The target is a DUF1905 domain-containing protein from the Terrabacteria group, possibly a single domain of it.

Target sequence: MTGDALEVTGEVWYWRGPAPYHFVTVPMPQAEEIREIAAEVTYGWGMIPVSGRLGATEFTTSLWPKDGGYVVPLKDAVRRAEQIDLDDTVTVHLTIAPRDR

Starting antibody Fv, with heavy chain (HC) and light chain (LC) each numbered sequentially: VH: QVQLVESGPALVKPTQTLTLTCSFSGFALSFPFQALSWIRQPPGKALEWLALISYQDSKTYSSSLKTRLTISKDTSKSQVVLTMTNMDPVDTATYYCARANYDLELDTFLFDLWGRGTLVTVSS VL: QPVLTQPPSASGTPGQRVTISCSGSSSNIGAGVDSWYQQVPGTAPKLLIYGDNNRPSGVPDRFSGSKSATSASLAISGLQSEDEADYYCAALDRSLGDIIVFGGGTKLTVL

Predicted structure:
């Protein structure tokens, strides 16, 4: 663990856009903290690579910037393994982990 | 209809600055994992990626050309603009606009929509 | 120098299976090839395969992909004359600050 550990709790919501997907929003206090280190850990589209755990399931993903904050995408495999549905309240344990750089 | 249309000069003299506009229609650049990109192809040669600008205004450039390139967007006009300074005959190419997406489940990028391209000739 | 290496040409006869390789080094592209594109002469490229073996709508299942950490292969089964085109692989090169790179391209001739 790199020492940039976060615990994000929130309701699962669904974005119906052209690429529909499930997310949890990072609360603003934590999003502000992440923003302050973003230039050191981001890549590509302004994404921030993370490793995470939800329940018993470990995964990797990236935090995505949205509306001045960040969102956590919840991959289908993670949601199915933990039986997570829309509007559930979940806690995701995240570690900011730059990929290869 | 969903499309990208490139516009700009067909002929540019050496040392001039090239300005290209990509006009997009039928979709909005409205998701954080979407972007627009410029790619060029010299006649008879391979594709070469130039630049990308995301919905969040994050910008990336080809490392070999980054001192010559600037990408920007105007979402109110549904346009992305590329400028390339100090044009040289070796920059003669077809310039493409493409829509980039990042697939969150697969952790992969793709260019799912391409314009027809516009030929830019650099000649004295 | 291109980060991704493709053979410059490939050929086959109608009905055959052909493969086109794309390779990088382990130091260059990390997670491997992201996508493949077909370019019919005189036209813009179009997306053919992304991820391991995902096809967008309208791409026939006779096009398939496979990949490992540093290389990928595009396969075309039941080769048809309209498959004569240039084929490009593409990847995010994270060692260069998330720069997108294309392979040098493979010209496929249908004999």
């Amino acid at each position: 663990m790199t020492g940039d550990a976060l615990e994000v709790t929130g309701e699962v919501w669904y974005w119906r856009g052209p690429a529909p997907y499930h997310f949890v929003t990072v609360p603003m206090p934590q999003a502000e903290e992440i923003r302050e280190i973003a230039a050191e850990v981001t890549y590509g589209w302004g994404m921030i690579p993370v490793s995470g755990r939800l329940g018993a399931t470990e995964f990797t993903t990236s935090l995505w910037p949205k509306d001045g904050g960040y969102v956590v995408p919840l991959k289908d495999a993670v949601r199915r393994a933990e039986q997570i549905d829309l509007d559930d309240t979940v806690t995701v344990h995240l570690t900011i982990a730059p990929r290869d750089r | 209809q969903v499309q990208l249309v490139e516009s700009g000069p067909a002929l540019v003299k050496p040392t001039q600055t090239l300005t290209l506009t990509c006009s997009f229609s039928g979709f909005a650049l409205s998701f954080p994992f979407q972007a627009l990109s410029w790619i060029r192809q010299p006649p008879g040669k391979a594709l070469e990626w130039l630049a990308l600008i995301s919905y969040q205004d994050s910008k990336t450039y080809s490392s070999s050309l980054k001192t010559r390139l600037t990408i920007s967007k105007d979402t109110s006009k549904s346009q992305v603009v590329l400028t390339m300074t100090n044009m040289d005959p070796v920059d003669t190419a077809t310039y493409y606009c493409a829509r980039a997406n990042y697939d969150l489940e697969l952790d992969t990028f793709l260019f799912d929509l391409w314009g027809r391209g516009t030929l830019v000739t650099v000649s004295s | 120098q291109p980060v991704l290496t493709q053979p410059p040409s490939a050929s086959g006869t109608p009905g055959q299976r052909v493969t086109i390789s794309c390779s990088g080094s382990s130091s260059n592209i990390g997670a491997g090839v992201d996508s493949w594109y077909q370019q019919v002469p005189g036209t813009a490229p179009k997306l053919l395969i992304y991820g391991d073996n995902n096809r967008p709508s309208g791409v026939p299942d006779r096009f398939s992909g496979s990949k490992s950490a540093t290389s990928a292969s595009l396969a075309i089964s039941g080769l048809q004359s309209e498959d004569e085109a240039d084929y490009y692989c593409a990847a995010l090169d994270r060692s260069l600050g998330d720069i997108i790179v294309f392979g040098g391209g493979t010209k496929l001739t249908v004999l």

All structures here are computed, and every verdict on binding comes from a prediction of the interface, not a measurement.

## Variant 1: HC 33 and LC 94

What does HC F33Q/LC R94T do to the starting design, our first reference? It is predicted to be harmless but no help, so the reference stays. In CDR-H1, HC Phe33 lies against target Ala19 and Trp64. Glutamine keeps Trp64 and hydrogen-bonds to target Trp45 through its own backbone. In CDR-L3, LC Thr94 rests on target Tyr43, which the arginine only grazes. Gains and losses may simply balance.

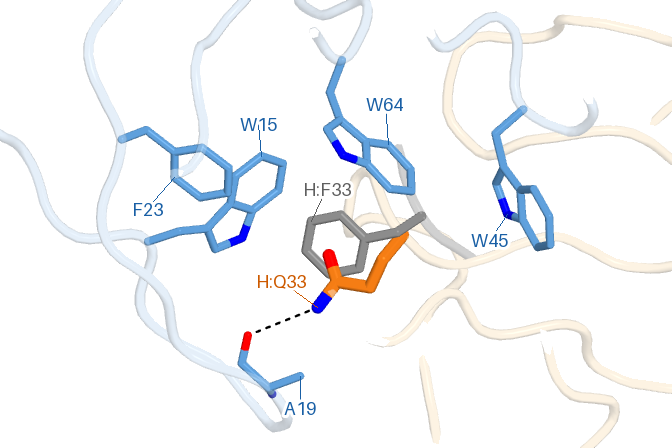
HC F33Q near target Ala19, Trp45 and Trp64, with the old side chain gray, the new one orange and target residues blue. Only one of the repeated predictions is pictured each time, with dashes for its possible hydrogen bonds; the discussion ignores those that don't recur across predictions.

## Variant 2: HC 33 and LC 95

How does HC F33L/LC S95D compare? Computed binding goes down sharply. HC Leu33 keeps target Trp64 and trades Ala19 for Tyr21, while LC Asp95 only brushes target Arg99 and Arg101. Elsewhere, HC Gln56 gains a hydrogen bond, but those from HC Ser58 to target Gly44 and from HC Glu105 to target Tyr21 disappear. These losses may contribute, though neither mutation can be blamed alone.

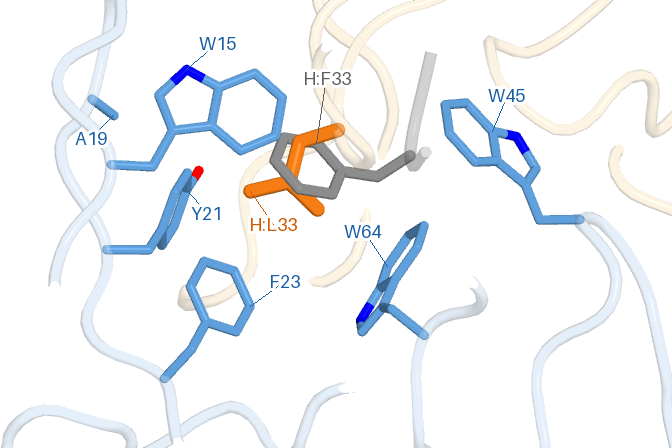
HC F33L with target Ala19, Tyr21 and Trp64.

## Variant 3: HC 31, HC 105 and LC 96

What follows from HC F31I/HC E105R/LC L96D? The variant is far inferior by the score, and the model cannot place it reliably. In the reference, HC Phe31 covers target Trp15 and Pro18, HC Glu105 in CDR-H3 hydrogen-bonds to target Tyr21 and the Asp76 backbone, and LC Leu96 has no lasting contact. Arginine would bring positive charge beside target Lys75, a plausible but unproven cause.

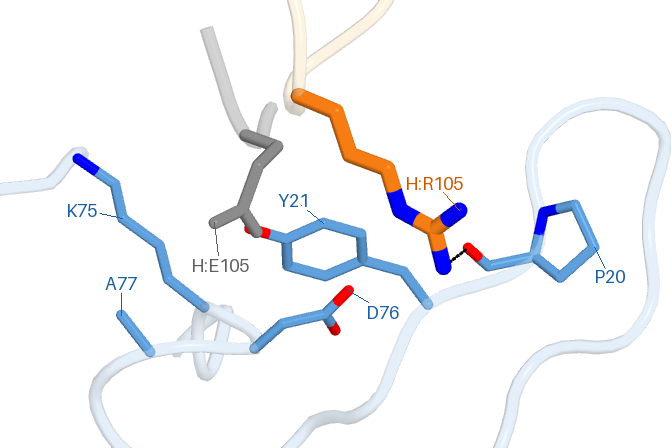
HC E105R with target Tyr21, Lys75 and Asp76.

## Variant 4: HC 56 and HC 104

How does HC Q56E/HC L104F fare? It is predicted to improve binding and becomes the reference. In CDR-H2, HC Glu56 keeps target Pro65 and also reaches Lys66, whose positive charge could offset the nearby acidic Asp67. HC Phe104 retains target Tyr21 and Pro73, exchanging Phe23 and Trp64 for Lys75. A flat ring plausibly suits this aromatic patch, but either mutation could carry the gain, which comes despite lost hydrogen bonds at HC Ser58 and HC Glu105.

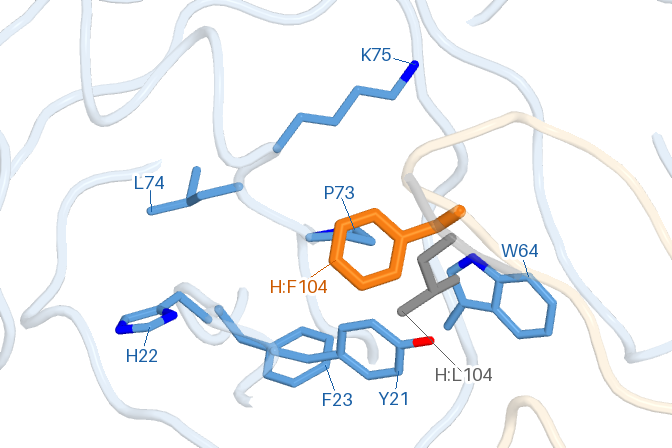
HC L104F with target Tyr21, Phe23, Trp64, Pro73 and Lys75.

## Variant 5: HC 31 and HC 58

What is the effect of HC F31Y/HC S58N? It is computed to be unfavorable. HC Phe31 now sits among target Trp13, Trp15, Phe23 and Lys66, whereas tyrosine meets only Trp15 and Pro18. HC Asn58 lies on target Trp45, as serine does. The ring's narrower footprint could matter, but so could the bulkier residue at HC 58.

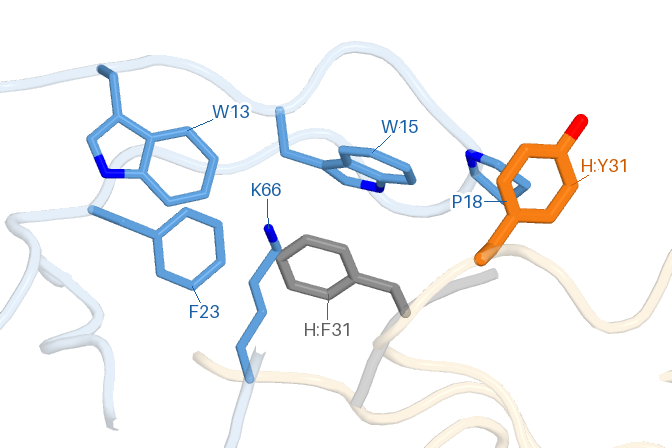
HC F31Y with target Trp13, Trp15, Pro18, Phe23 and Lys66.

## Variant 6: HC 100 and HC 107

Where does HC A100H/HC D107R lead? Computed binding drops steeply, and no trustworthy complex emerges. In the reference, the small HC Ala100 sits against target Trp45, and HC Asp107 forms a salt bridge with target Lys75. Histidine may crowd the tryptophan, and arginine would turn attraction into repulsion. Without a reliable structure, both remain inferences.

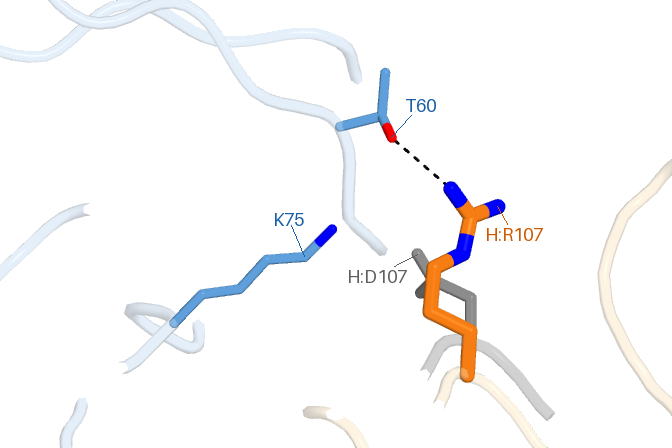
HC D107R with target Thr60 and Lys75.

## Variant 7: HC 32 and HC 105

What comes of HC P32E/HC E105Q? The pair is predicted to impair binding. HC 32 leaves target Trp64 for Trp15 and Pro18, a largely nonpolar surface with little to offer a carboxylate. HC Gln105 touches target Tyr21 but gives up Lys75 and the hydrogen bond to the Asp76 backbone. The antibody also shifts, pulling HC Phe33 off target Tyr21, Phe23 and Trp64, so the cost may be spread widely.

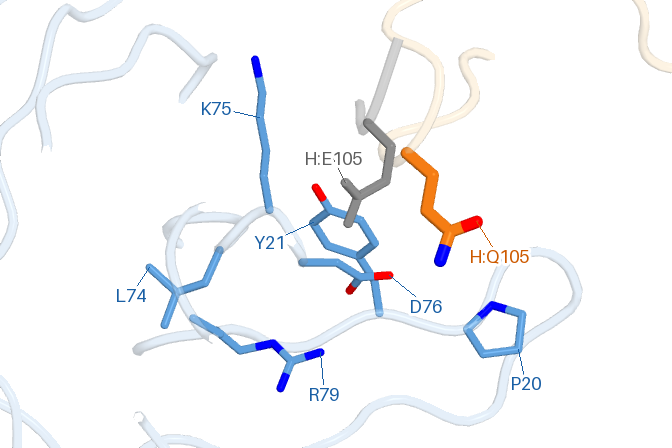
HC E105Q with target Tyr21, Lys75 and Asp76.

## Variant 8: HC 56 and HC 100

How does the design respond to HC E56Q/HC A100L? Computed binding goes down. The restored HC Gln56 hydrogen-bonds to the backbone of target Pro65 and avoids repulsion from Asp67, but no longer reaches Lys66. HC Leu100 meets only target Trp45, as alanine does. Lost attraction to the lysine or excess bulk beside the tryptophan could each explain the result.

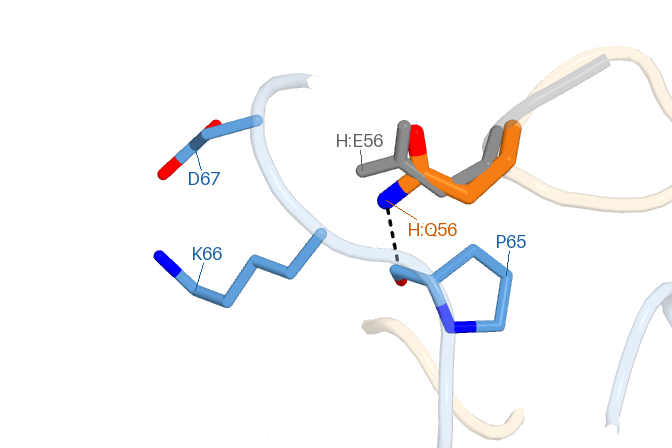
HC E56Q with target Pro65, Lys66 and Asp67.

## Variant 9: HC 34 and HC 104

What does HC Q34V/HC F104Y change? Computed binding holds about level, and the reference is kept. HC Tyr104 retains the phenylalanine's partners, adds target Phe23, Trp64 and Leu74, and hydrogen-bonds to the backbones of target His22 and Leu74. HC Val34 loses the glutamine's faint contact with target Trp15 and Trp45. Extra contacts need not raise predicted affinity, perhaps because burying a hydroxyl costs as much as its bonds return.

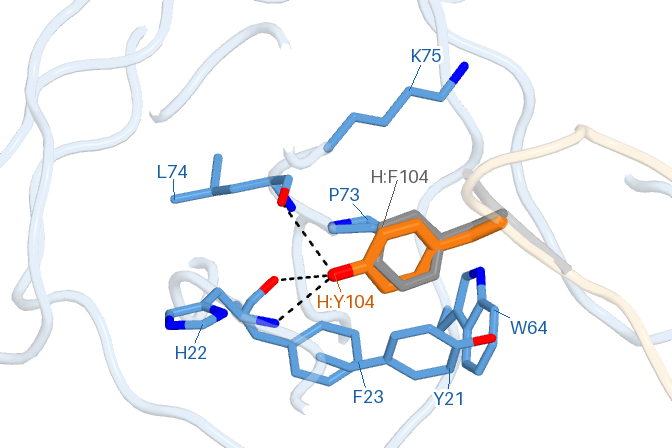
HC F104Y with target Tyr21, His22, Phe23, Trp64 and Leu74.

## Variant 10: HC 58, HC 102 and LC 98

What happens with HC S58F/HC Y102L/LC D98N? It is predicted to be very harmful. HC Phe58 spreads from target Trp45 onto the flanking Gly44 and Gly46, and HC Leu102 keeps the tyrosine's partners, target Trp45, Met47 and Trp64, without a ring. LC Asn98 loses the aspartate's hydrogen bond to the target Gly44 backbone and its salt bridge with Arg99. That is the most visible loss, though crowding at HC 58 may contribute.

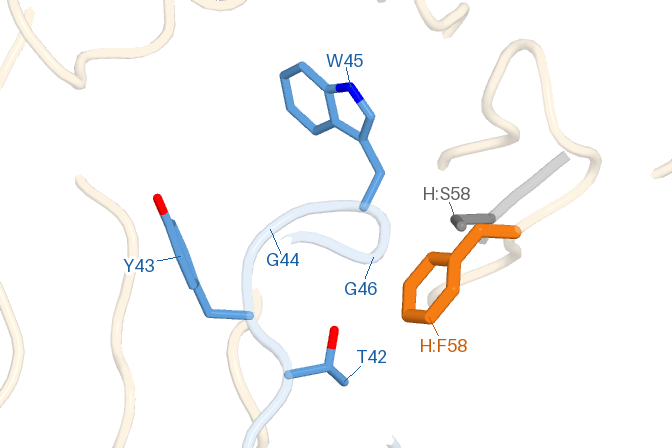
HC S58F with target Gly44, Trp45 and Gly46.

## Variant 11: HC 32, HC 60 and LC 94

How does HC P32F/HC T60D/LC R94T turn out? It is superior by the score and takes over as the reference. Where proline touches only target Trp64, HC Phe32 also reaches Phe23, Lys66 and Val71, apparently filling out a hydrophobic patch. HC Asp60 hydrogen-bonds to the backbone of target Trp45, whereas threonine merely skims Gly44. LC Thr94 swaps a backbone hydrogen bond to target Arg99 for contact with Tyr43. Since LC R94T also appears in the neutral variant 1, the HC mutations seem the likelier contributors.

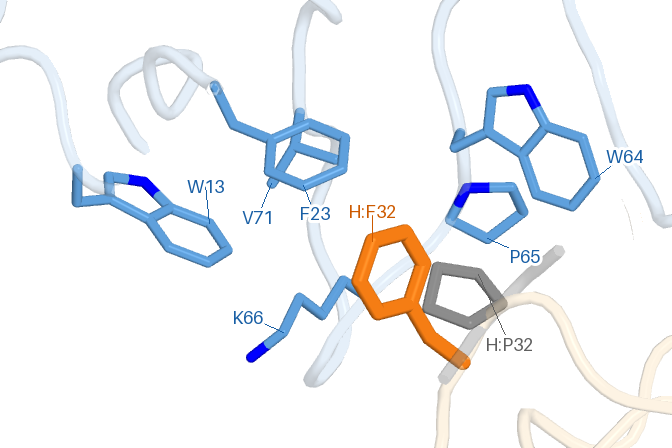
HC P32F with target Phe23, Trp64, Lys66 and Val71.

## Variant 12: HC 105 and LC 95

What about HC E105Y/LC S95Y? It is predicted to be about neutral and is not carried forward. HC Glu105 hydrogen-bonds to the target Asp76 backbone and pairs with Arg79, whereas tyrosine just grazes Tyr21 and Asp76. The salt bridge from HC Asp107 to target Lys75 also goes, and LC 95 stays peripheral. HC Phe31 and HC Phe33 gain target Pro18 and Ala19, respectively, but the contacts do not fully explain the tolerance.

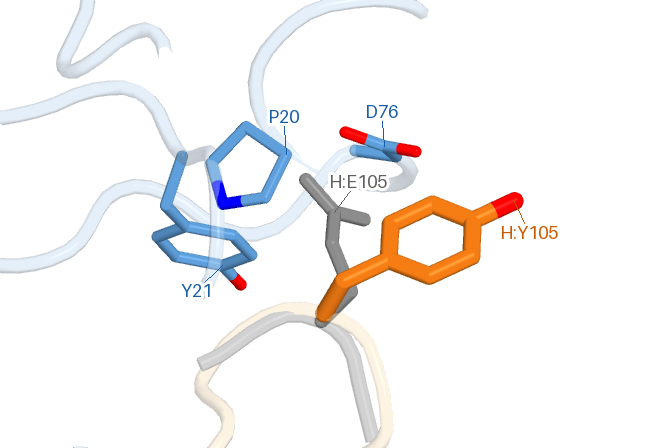
HC E105Y with target Pro20, Tyr21 and Asp76, the old binder superimposed on the new pose.

## Variant 13: HC 33 and HC 34

What does HC F33N/HC Q34M bring? Computed binding goes up, making this the reference. HC Asn33 keeps target Trp15, trades Tyr21 for Trp64, and bonds to Trp45 through its own backbone. HC Met34, like the glutamine, hardly meets target Trp45. Meanwhile, HC Phe31 gains target Gly17 and Pro18, and HC Ser58 hydrogen-bonds to the Trp45 backbone. The pair may let the loops settle more closely, although neither mutation is tested alone.

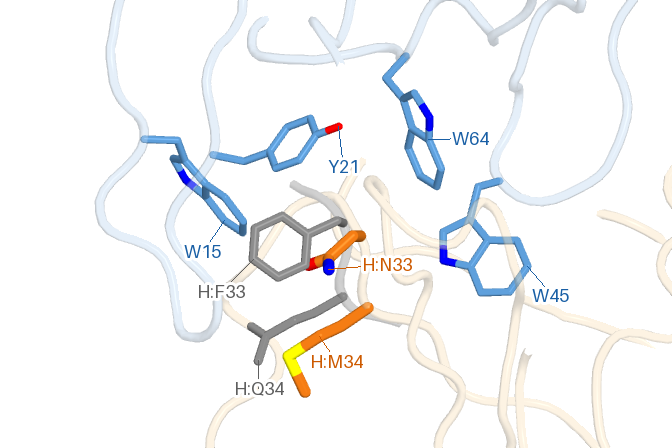
HC F33N/HC Q34M with target Trp15, Tyr21, Trp45 and Trp64.

## Variant 14: HC 56 and LC 92

What do the conservative mutations HC E56D/LC L92V do? They are computed to be strongly unfavorable. HC Glu56 lies along target Pro65 and Lys66 and hydrogen-bonds to the Asp67 backbone, but aspartate, one carbon shorter, holds none of these. LC Val92 still touches target Tyr43. The bonds from HC Asn33 and HC Ser58 to target Trp45 vanish too. Reach probably matters at HC 56, though the valine may share the blame.

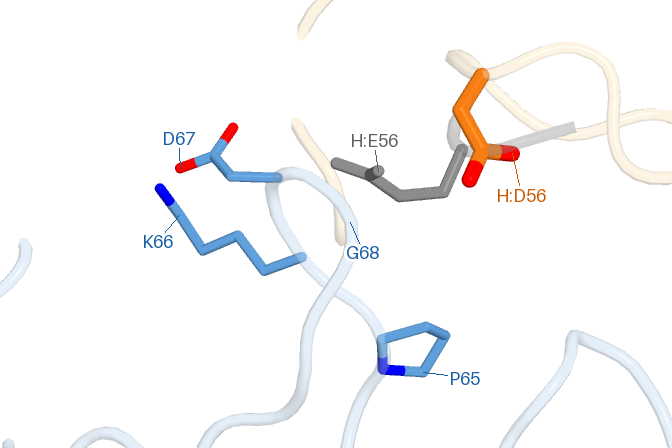
HC E56D with target Pro65, Lys66 and Asp67.

## Variant 15: HC 31, HC 102 and LC 96

How does HC F31Y/HC Y102F/LC L96S perform? It is predicted to be harmless, without displacing the reference. HC Tyr31 covers the same target Trp15, Gly17 and Pro18 as phenylalanine. HC Phe102 keeps target Met47 and Trp64 and adds Trp45, while LC Ser96 loses only a glancing contact with target Arg99. Both HC sites seem indifferent to a hydroxyl here, so the decline in variant 5 may reflect HC S58N or the earlier setting.

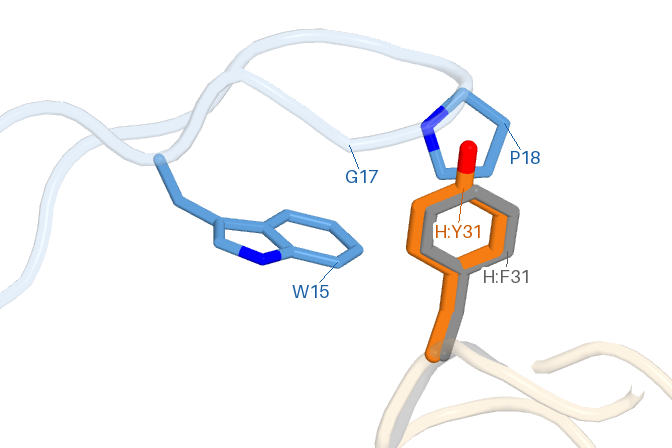
HC F31Y with target Trp15, Gly17 and Pro18.

## Variant 16: HC 52 and LC 100

What results from HC L52Y/LC I100D? The variant is markedly inferior by the score. HC Tyr52 keeps the leucine's contact with target Trp45 and adds a hydrogen bond to its backbone, yet HC Asn33 and HC Asp60 lose their bonds to that residue. LC Asp100 drops the isoleucine's light touch on it. The larger ring may disrupt a snug arrangement, and a new charge nearby may be poorly accommodated.

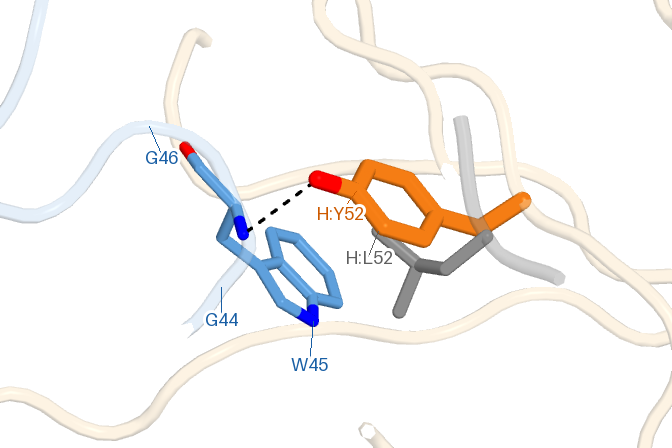
HC L52Y with target Gly44, Trp45 and Gly46.

## Variant 17: HC 58, HC 104 and LC 93

Where does HC S58T/HC F104T/LC D93E leave the design? It is predicted to impair binding. HC Thr58 preserves the hydrogen bond to target Trp45 and adds Gly46, and LC Glu93 loses only a marginal contact with target Tyr43. HC Thr104 keeps target Trp64 and Pro73 but abandons Trp15, Tyr21 and Phe23. Leaving that aromatic cluster underfilled is the likeliest cost.

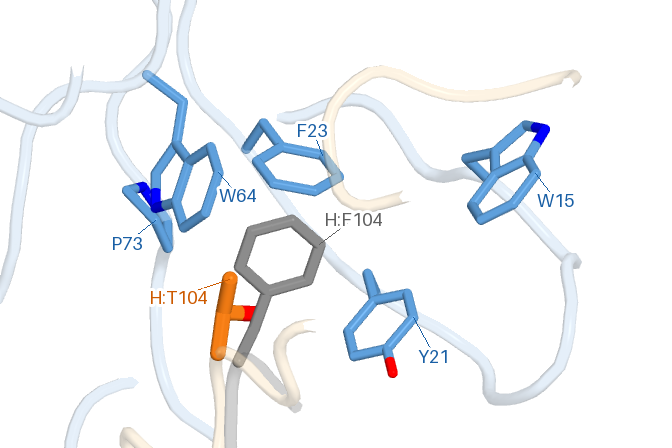
HC F104T with target Trp15, Tyr21, Phe23, Trp64 and Pro73.

## Variant 18: HC 104 and HC 107

What is the outcome of HC F104M/HC D107Q? Computed binding falls. HC Met104 keeps the ring's partners except target Trp15, and HC Gln107 replaces the salt bridge to target Lys75 with a hydrogen bond. HC Phe32 and HC Asn33 also lose target Trp15. Both the ring and the charge may matter, although variant 12 loses that salt bridge at no net cost.

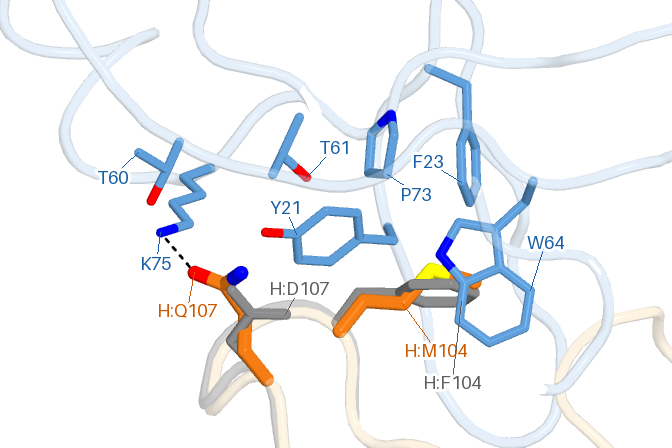
HC F104M/HC D107Q with target Tyr21, Phe23, Trp64, Pro73 and Lys75.

## What this target wants

The best design is variant 13, which carries HC P32F/F33N/Q34M/Q56E/T60D/L104F and LC R94T. It is far superior to the start by the score, and its interface is modelled with confidence.

Final sequence: VH: QVQLVESGPALVKPTQTLTLTCSFSGFALSFFNMALSWIRQPPGKALEWLALISYEDSKDYSSSLKTRLTISKDTSKSQVVLTMTNMDPVDTATYYCARANYDFELDTFLFDLWGRGTLVTVSS VL: QPVLTQPPSASGTPGQRVTISCSGSSSNIGAGVDSWYQQVPGTAPKLLIYGDNNRPSGVPDRFSGSKSATSASLAISGLQSEDEADYYCAALDTSLGDIIVFGGGTKLTVL

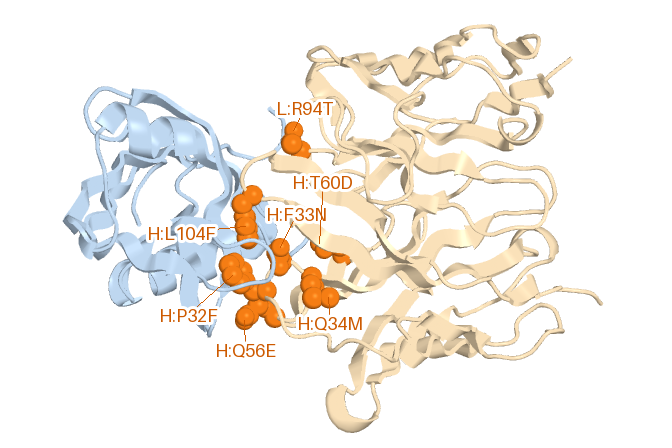
The whole final complex, with the target pale blue, the binder pale orange and side chains that differ from the start as orange spheres.

Because mutations always come in groups, preferences at single positions are inferences. The predictions favor rings against the target's aromatic surface of Trp15, Tyr21, Phe23 and Trp64: phenylalanine at HC 32, and phenylalanine or tyrosine at HC 31, 102 and 104. Around target Trp45, they favor the compact HC Ala100, Ser58 and Leu52, with hydrogen bonds from HC Ser58, HC Asp60 and the backbone of HC Asn33. LC Leu92, Thr94 and Ile99 cover the neighboring target Tyr43.

Among polar contacts, the predictions favor a glutamate at HC 56, long enough to reach target Lys66 and the Asp67 backbone, and an aspartate at HC 107 facing target Lys75. HC 105 accepts glutamate or tyrosine. They disfavor designs that put arginine near target Lys75, shorten HC 56, remove the ring at HC 104, or add bulk around target Trp45.